Mutating a minibinder against a Moorena SPOR domain-containing protein

The target, a SPOR domain-containing protein from unclassified Moorena (possibly one domain of it): MPKQQVVTGHKTTAPPPSQSTKINYYVILDDGSSSGLAKARKIVPGAFLGRFPQGMRIQMGAFRNEAKANALANQLRQQGMSVSIYIP

The starting design, a 71-residue minibinder: SLKEILIAEIIEEATDIAVNMLKEGILEDKYIESLARQDVKWEADDKGLPNLSEKEIDRIVKEVLRRVAAN

The two are predicted to dock like this:
Amino acid sequence: MPKQQVVTGHKTTAPPPSQSTKINYYVILDDGSSSGLAKARKIVPGAFLGRFPQGMRIQMGAFRNEAKANALANQLRQQGMSVSIYIP
Amino acid sequence: SLKEILIAEIIEEATDIAVNMLKEGILEDKYIESLARQDVKWEADDKGLPNLSEKEIDRIVKEVLRRVAAN
């Protein structure tokens, strides 16, 4: 598992972990401006403005695995972007 | 085949991502195709299939969109 279920552990003989707990991990920029989106799309062409609880933010990626979200977030931070991971 | 199994997993994951985003109010309908295409490319790379042709990607994305619409 691995979190999101991998970090909390897996059981090899149990029924599959609750599939209702399968959630998205979102990599978002702290920037929600249109100029920020244009710059973001040079790196991730599929980036878009999404509605999040903190407001409109540039969504760079969505993953079902936190490690994958962390990997993208780290790459974007190395490029100087201000990045957060949003977990619903 | 292994490739077919991995493509099926890519479709399932990309579909679930899009469906959850729609449920959460994050994703507008007009962005579903571009999201699905990006997710398919990332999942393919992660699963060791970075060499899918654009035609193969188009077919995978079409199936994702079909499944999203069916949800």
């Amino acid at each position: 598992m691995p979190k999101q279920q991998v970090v909390t552990g897996h059981k090899t003989t149990a029924p599959p972990p609750s599939q209702s707990t399968k959630i998205n991990y979102y990599v978002i920029l702290d920037d929600g401006s249109s100029s920020g989106l244009a710059k973001a799309r040079k790196i991730v062409p599929g980036a878009f403005l999404g509605r999040f609880p903190q407001g409109m933010r540039i969504q760079m990626g969505a993953f079902r695995n936190e490690a994958k979200a962390n990997a993208l977030a780290n790459q974007l931070r190395q490029q100087g972007m201000s990045v957060s991971i949003y977990i619903p | 085949s292994l490739k077919e199994i991995l493509i099926a997993e890519i479709i399932e994951e990309a579909t679930d991502i899009a469906v959850n985003m729609l449920k959460e109010g994050i994703l507008e309908d007009k962005y579903i195709e571009s999201l699905a295409r990006q997710d398919v490319k990332w999942e393919a790379d992660d699963k060791g299939l970075p060499n899918l042709s654009e035609k193969e990607i188009d077919r995978i994305v079409k199936e994702v969109l079909r499944r999203v619409a069916a949800n």

The site centered on the target's strands, which presented the aromatic residues Y26, F48 and F63 and the small G61 and A62. Target R64, in a loop, and K68, in a helix, added positive charge. The binder met this surface with helix 1, helix 2 and the loop between them.

All complexes were modeled and all outcomes predicted, not measured. Each candidate was made from the current lead, initially the starting design, and compared with it. Residues below belong to the binder unless assigned to the target.

1. M21F+L27I changed a helix 1 methionine lying against target Y26 and A62, and a loop leucine touching target F48. Predicted affinity fell sharply. No reliable pose emerged; both replacements were hydrophobic, so a mismatch of shape was a plausible cause.

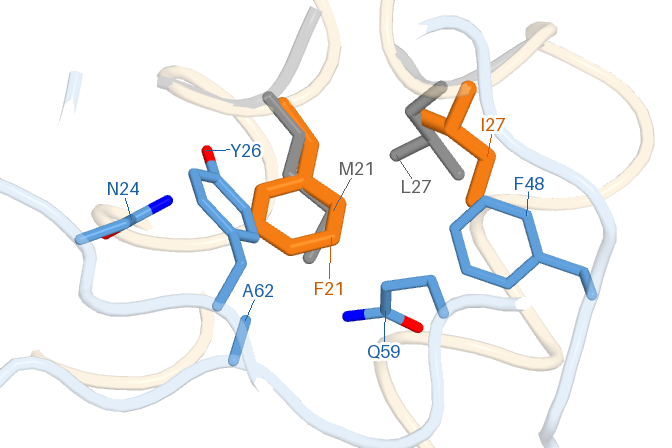
M21F+L27I laid onto the earlier pose near target Y26, F48 and A62, with old side chains gray, new ones orange and target residues blue. Only one of the repeated predictions is pictured each time, with dashes for its possible hydrogen bonds; the text follows the consensus of the predictions, so the two can differ.

2. E12I+D46G altered E12 in helix 1, which had no steady contact, and D46 in helix 2, which formed a salt bridge with target K68. The candidate underperformed in silico. Neither new residue engaged the target, and D16 lost its bridge to target R64. The missing charge pairs, or glycine's tendency to loosen helices, may have been responsible.

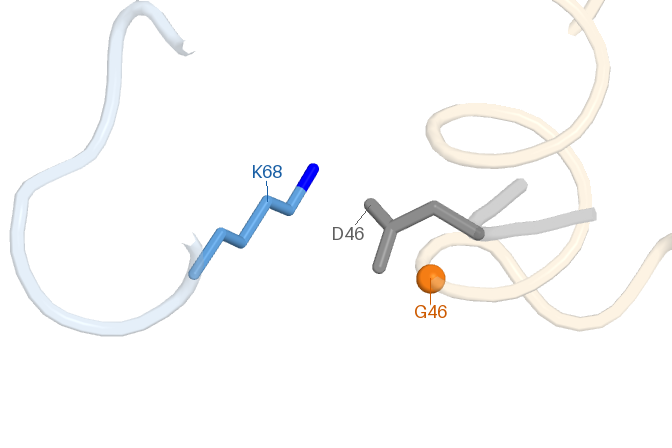
D46G beside target K68.

3. N20D+W42Y replaced N20 in helix 1, which grazed the target around K22 and N24, and W42 in helix 2, which rested on target V44, M60, G61, F63 and L72. Predicted affinity rose, and this became the current lead. D20 hydrogen-bonded to target N24 and paired with target R64. Y42 retained much of the packing while bonding to the backbone of target M60. Elsewhere, Q38 gained hydrogen bonds and E28 bridged to target R51. Better polar pairing probably contributed, though neither mutation was tested alone.

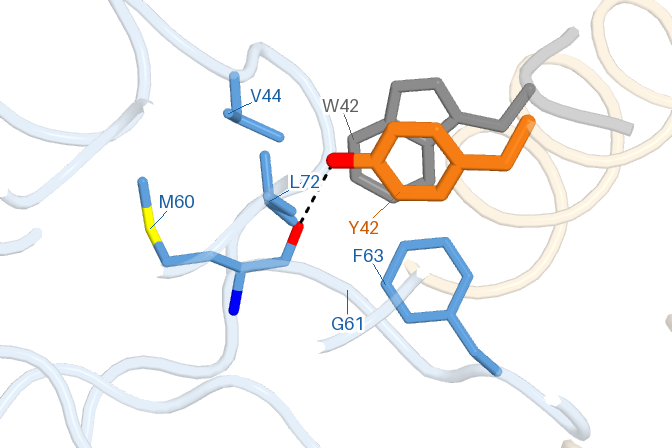
W42Y among target V44, M60, G61, F63 and L72.

4. In E24Q+Y31N+E54K, the original E24 (helix 1) had bonded to target Y26 and touched target P88, Y31 (helix 2) had lain against target F48, and E54 (helix 3) had no lasting contact. The set was computed to be favorable and was carried forward. Q24 only brushed the target and K54 stayed clear, but N31 kept touching target F48 and bonded to the backbone of target L49. That bond offered one explanation, and the binder's reduced negative charge another.

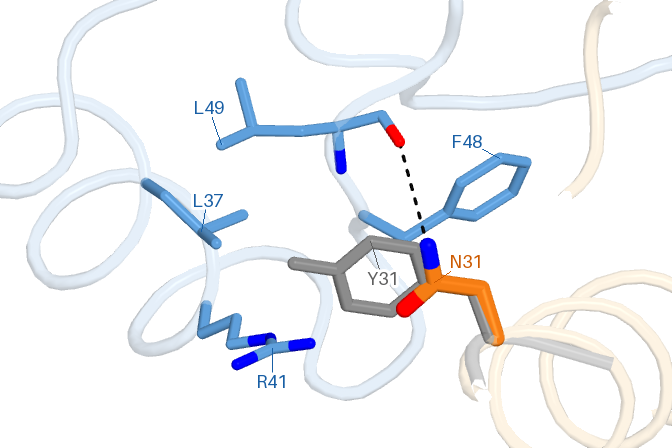
Y31N near target L37, R41, F48 and L49.

5. I26D+L27F+Y42V changed the loop residues touching target Y26 and F48, along with the tyrosine bonded to target M60. The predicted effect was strongly negative. The binder shifted, placing V42 against target I23, A62 and R64. D26 made a backbone bond with target R51, F27 met target F48 and G50, and salt bridges rearranged. These apparently could not replace the original packing.

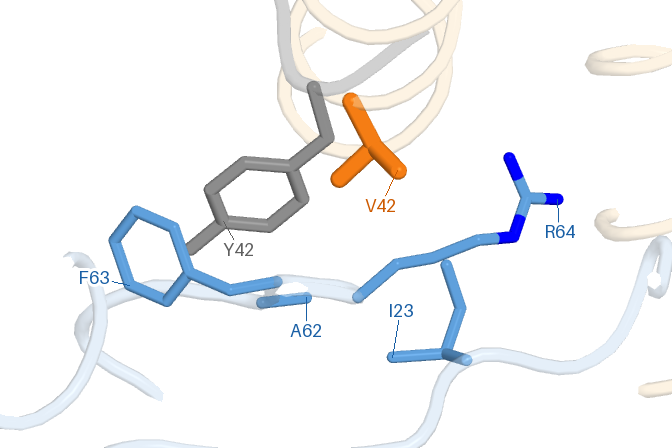
Y42V near target I23, A62, F63 and R64, with the old binder laid onto the new pose.

6. M21H+G25W+S34Q involved M21, against target Y26, a loop glycine without steady contact, and S34 in helix 2, against target F48. The candidate underperformed badly in silico and could not be placed with confidence. A more polar residue at 21 or a bulky one in the turn could each have disturbed the fit.

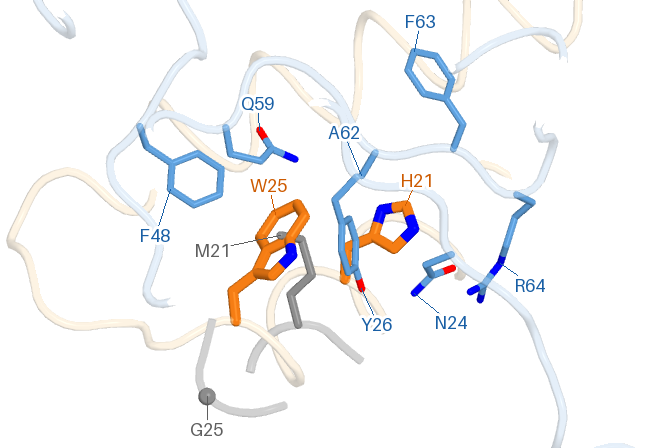
M21H+G25W overlaid on the earlier pose near target N24, Y26, F48 and A62.

7. I17L moved the branch point of a helix 1 side chain that leaned on target R64. The mutation was expected to help and joined the current lead. L17 only skimmed target N24, A62 and R64, so contacts did not explain the gain. Leucine's greater preference for helices might have mattered.

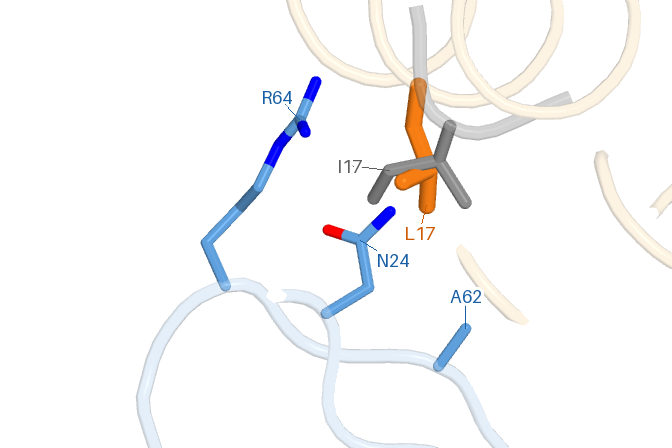
I17L beside target N24, A62 and R64.

8. Q24S+Q38V+D46Q replaced Q24, in slight contact with target N24; Q38 in helix 2, bonded to the target backbone at G46, Q59 and G61; and D46, paired with target K68. The combination was computed to be highly unfavorable, and its pose was uncertain. Valine's side chain cannot form hydrogen bonds and glutamine carries no charge, so helix 2 probably lost polar attachments.

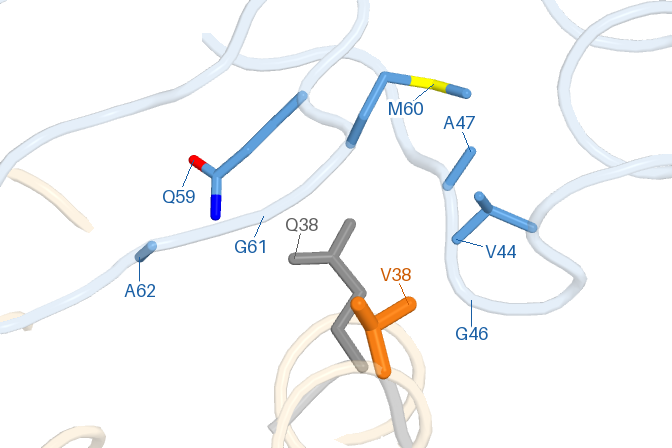
Q38V placed on the earlier pose near target G46, Q59, M60 and G61.

9. E13V+V61T changed residues in helices 1 and 3, neither in steady contact with the target. The predicted effect was positive, and both were kept. In a shifted pose, V13 lay against target R64, L17 settled onto target N24 and A62, and D20 switched its salt bridge to target K22, while N31 lost its backbone bond. T61 remained outside the interface. Closer packing along helix 1 was a likely reason, although V13 was not tested separately.

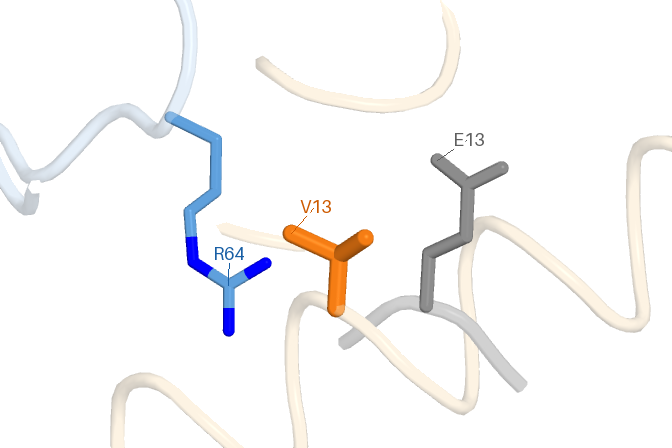
E13V next to target R64.

10. L17I+Q24L+R59E altered L17, on target N24 and A62; Q24, now bonded to target Y26 and touching target P88; and R59 in helix 3, which had no regular partner. Predicted affinity fell steeply. I17 held only target A62, L24 held only target P88, and E59 made no steady contact. Undoing I17L and removing a hydrogen bond could both have contributed.

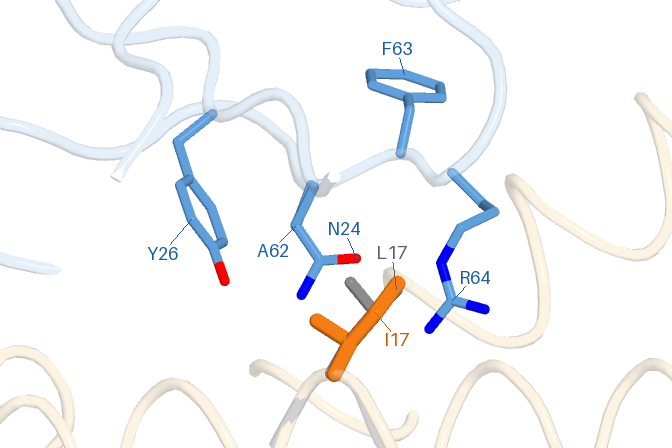
L17I near target N24, Y26, A62 and R64.

11. Y42W+D46M exchanged the tyrosine seated on target M60, G61, F63 and L72, and the aspartate that bonded to target N65 and touched target K68. The pair was expected to hurt greatly, and no dependable pose resulted. Tryptophan had fitted in the starting design, so losing both polar groups was a likelier cause than bulk alone.

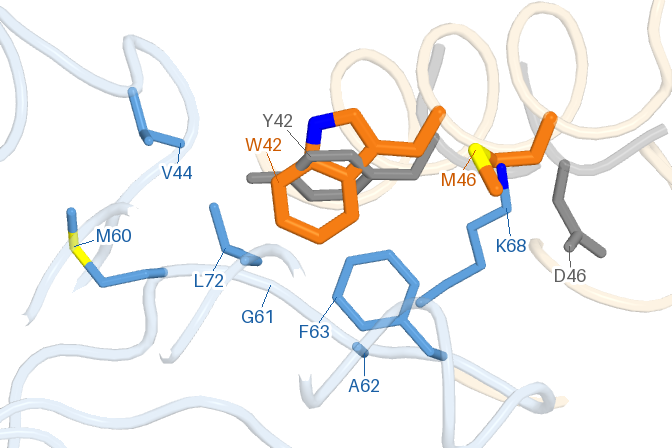
Y42W+D46M superimposed on the earlier pose near target M60, F63, K68 and L72.

12. L17F+Q38H put rings in place of L17, which touched target N24 and A62, and Q38, which touched target V44 and bonded to the backbone of target G46. The predicted effect was severely negative. The binding arrangement was left unresolved; either ring may have fitted poorly so near the target's backbone.

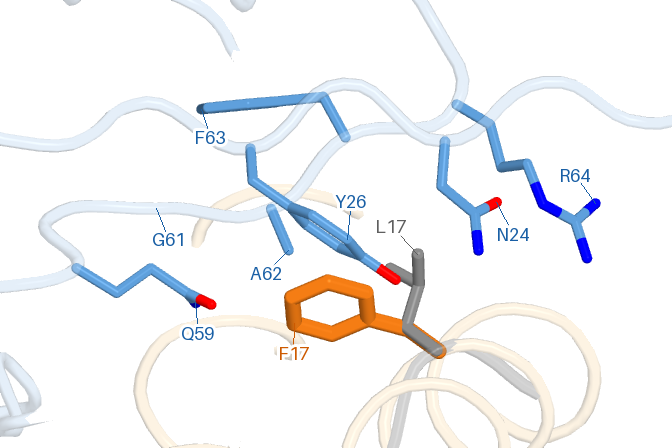
L17F laid onto the earlier pose near target N24, Y26, A62 and R64.

13. I26Y+D46E enlarged I26, which nestled against target Y26, F48 and F52 and shared a backbone bond with target R51, and lengthened D46, the partner of target N65 and K68. The candidate underperformed by a wide margin in silico. The new tyrosine reached target Y86 and P88, bonding to the former, but gave up target F48 and R51. E46 had no steady contact, suggesting that charge alone was insufficient at that position.

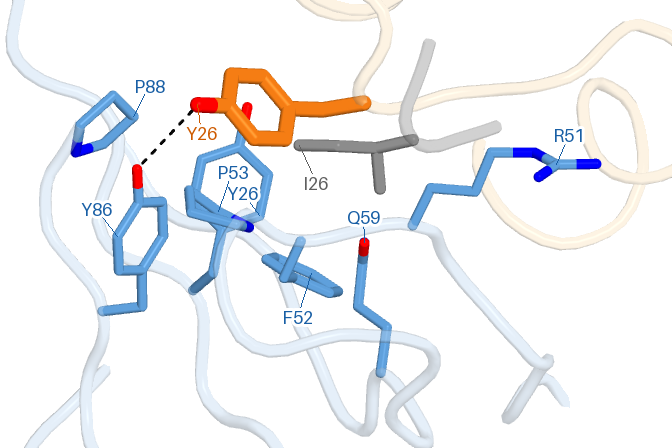
Binder mutation I26Y among target Y26, F52, Y86 and P88.

14. L27Q placed an amide where the loop leucine met target F48. This single change was computed to be very unfavorable, leaving no trustworthy pose. Lost hydrophobic packing on the ring was the probable cause. Shape may have mattered too, since isoleucine and phenylalanine here had appeared in unfavorable combinations.

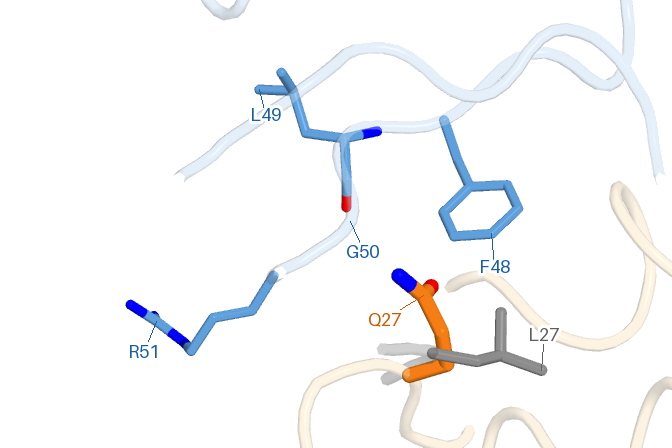
L27Q overlaid on the earlier pose beside target F48, L49, G50 and R51.

15. V13A+L35H shortened the valine on target R64 and replaced a helix 2 leucine on target F48. Predicted affinity fell. H35 still touched the ring, but A13 lost contact, the pose shifted, and Q24 no longer bonded to target Y26. Reduced nonpolar packing at either position could account for this.

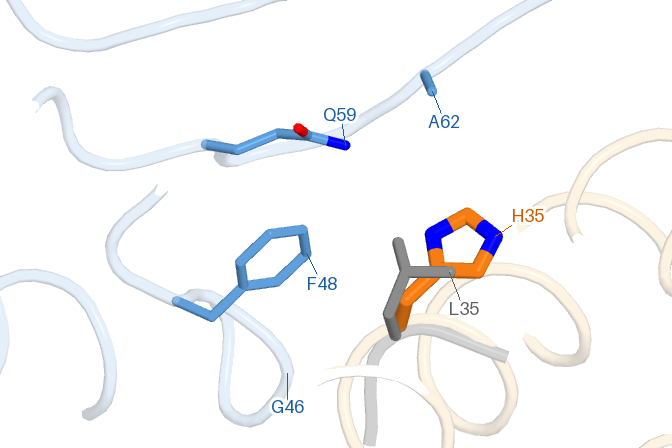
L35H near target G46, F48, Q59 and A62.

16. L35V+Q38Y changed the same leucine on target F48 and the glutamine bonded to the backbone of target G46. The pair was expected to hurt. V35 kept its partner and Y38 spread over target V44, P45 and G46, but the backbone bond disappeared, as did that from Y42 to target M60. Added packing seemed a poor exchange for those bonds.

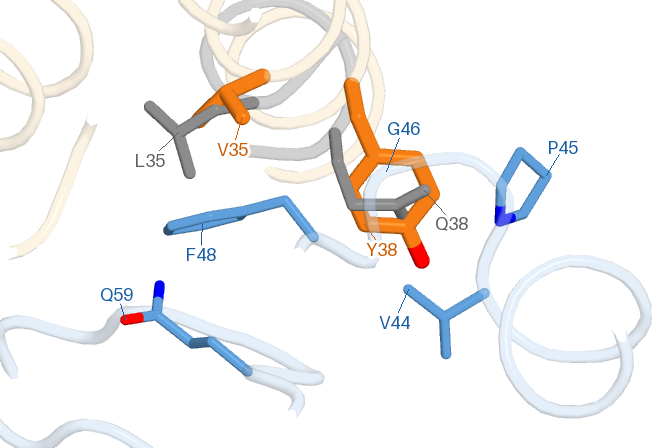
L35V+Q38Y beside target V44, P45, G46 and F48.

17. S34I+Y42Q replaced a serine that grazed target G46 and the tyrosine contacting target M60, G61, F63 and L72. The candidate underperformed heavily in silico. I34 lay against target P45 and G46, while Q42 retained only target F63, and D45 and D46 lost their respective links to target K68 and N65. Removing the ring probably loosened this end of helix 2.

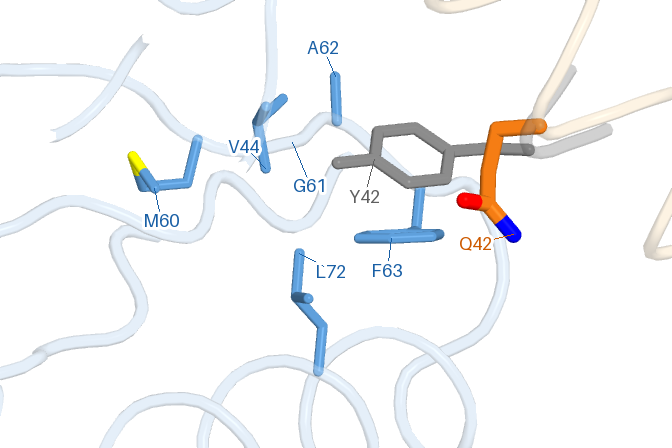
Y42Q among target M60, G61, F63 and L72.

18. Q24M+D46W substituted hydrophobic residues for those hydrogen-bonded to target Y26 and N65, respectively. Predicted affinity fell far below that of the current lead. With no convincing pose, lost hydrogen bonds and crowding near target K68 remained only possible explanations.

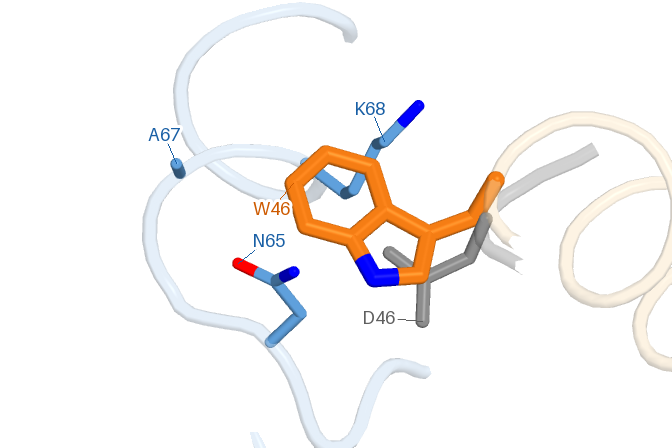
D46W placed on the earlier pose near target N65, A67 and K68.

19. L17P+L27K+E43R changed L17, on target N24 and A62; L27, on target F48; and E43 in helix 2, which brushed target A62, F63 and R64. The set was computed to be strongly unfavorable. The binder adopted a different pose in which none of the new residues held a steady contact. Proline may have distorted helix 1, and the added positive charges probably suited neither target F48 nor target R64.

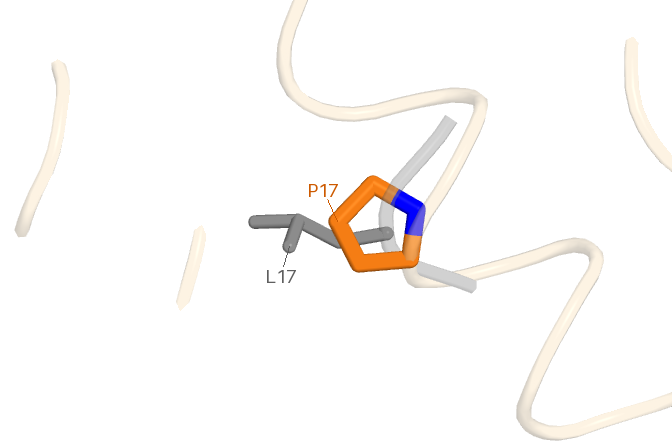
L17P with the old binder laid onto the new pose and no target residue near enough to draw.

Candidate 9 was the best overall and far outperformed the starting design in silico. It carried E13V+I17L+N20D+E24Q+Y31N+W42Y+E54K+V61T, and its interface was predicted with confidence.

The final sequence: SLKEILIAEIIEVATDLAVDMLKQGILEDKNIESLARQDVKYEADDKGLPNLSKKEIDRITKEVLRRVAAN

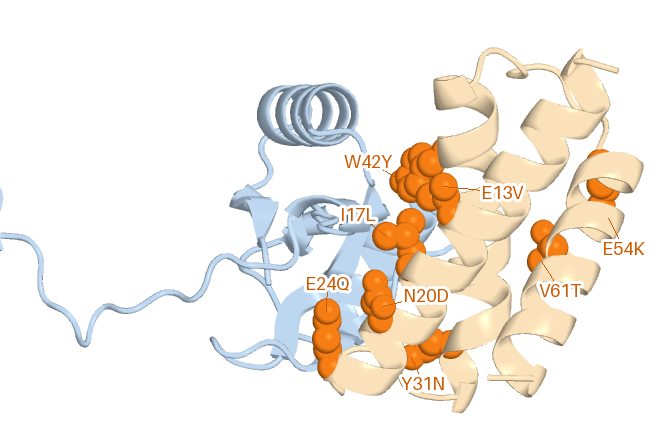
The final complex, with the target pale blue, the binder pale orange and side chains differing from the start as orange spheres.

Against this target, the predictions favored flexible or branched nonpolar side chains on the exposed rings: M21 and I26 on target Y26, and I26, L27 and L35 around target F48. Along helix 1 they favored valine at 13 against target R64, leucine over isoleucine at 17, acids at 16 and 20 for target R64 and K22, and a hydrogen-bonding residue at 24. Along helix 2 they favored side chains that could bond to the target's backbone, Q38 to target G46 and Y42 to target M60, with the tyrosine ring covering target F63 and L72. Aspartates at 45 and 46 complemented target K68 and N65.

The predictions argued against polar residues at 27, rings at 17 or 21, and replacing Q38, Y42 or D46, even with close relatives. Only I17L and L27Q were tested alone, so the case was firmest for leucine at those two positions, while the other preferences were inferred from combined mutations.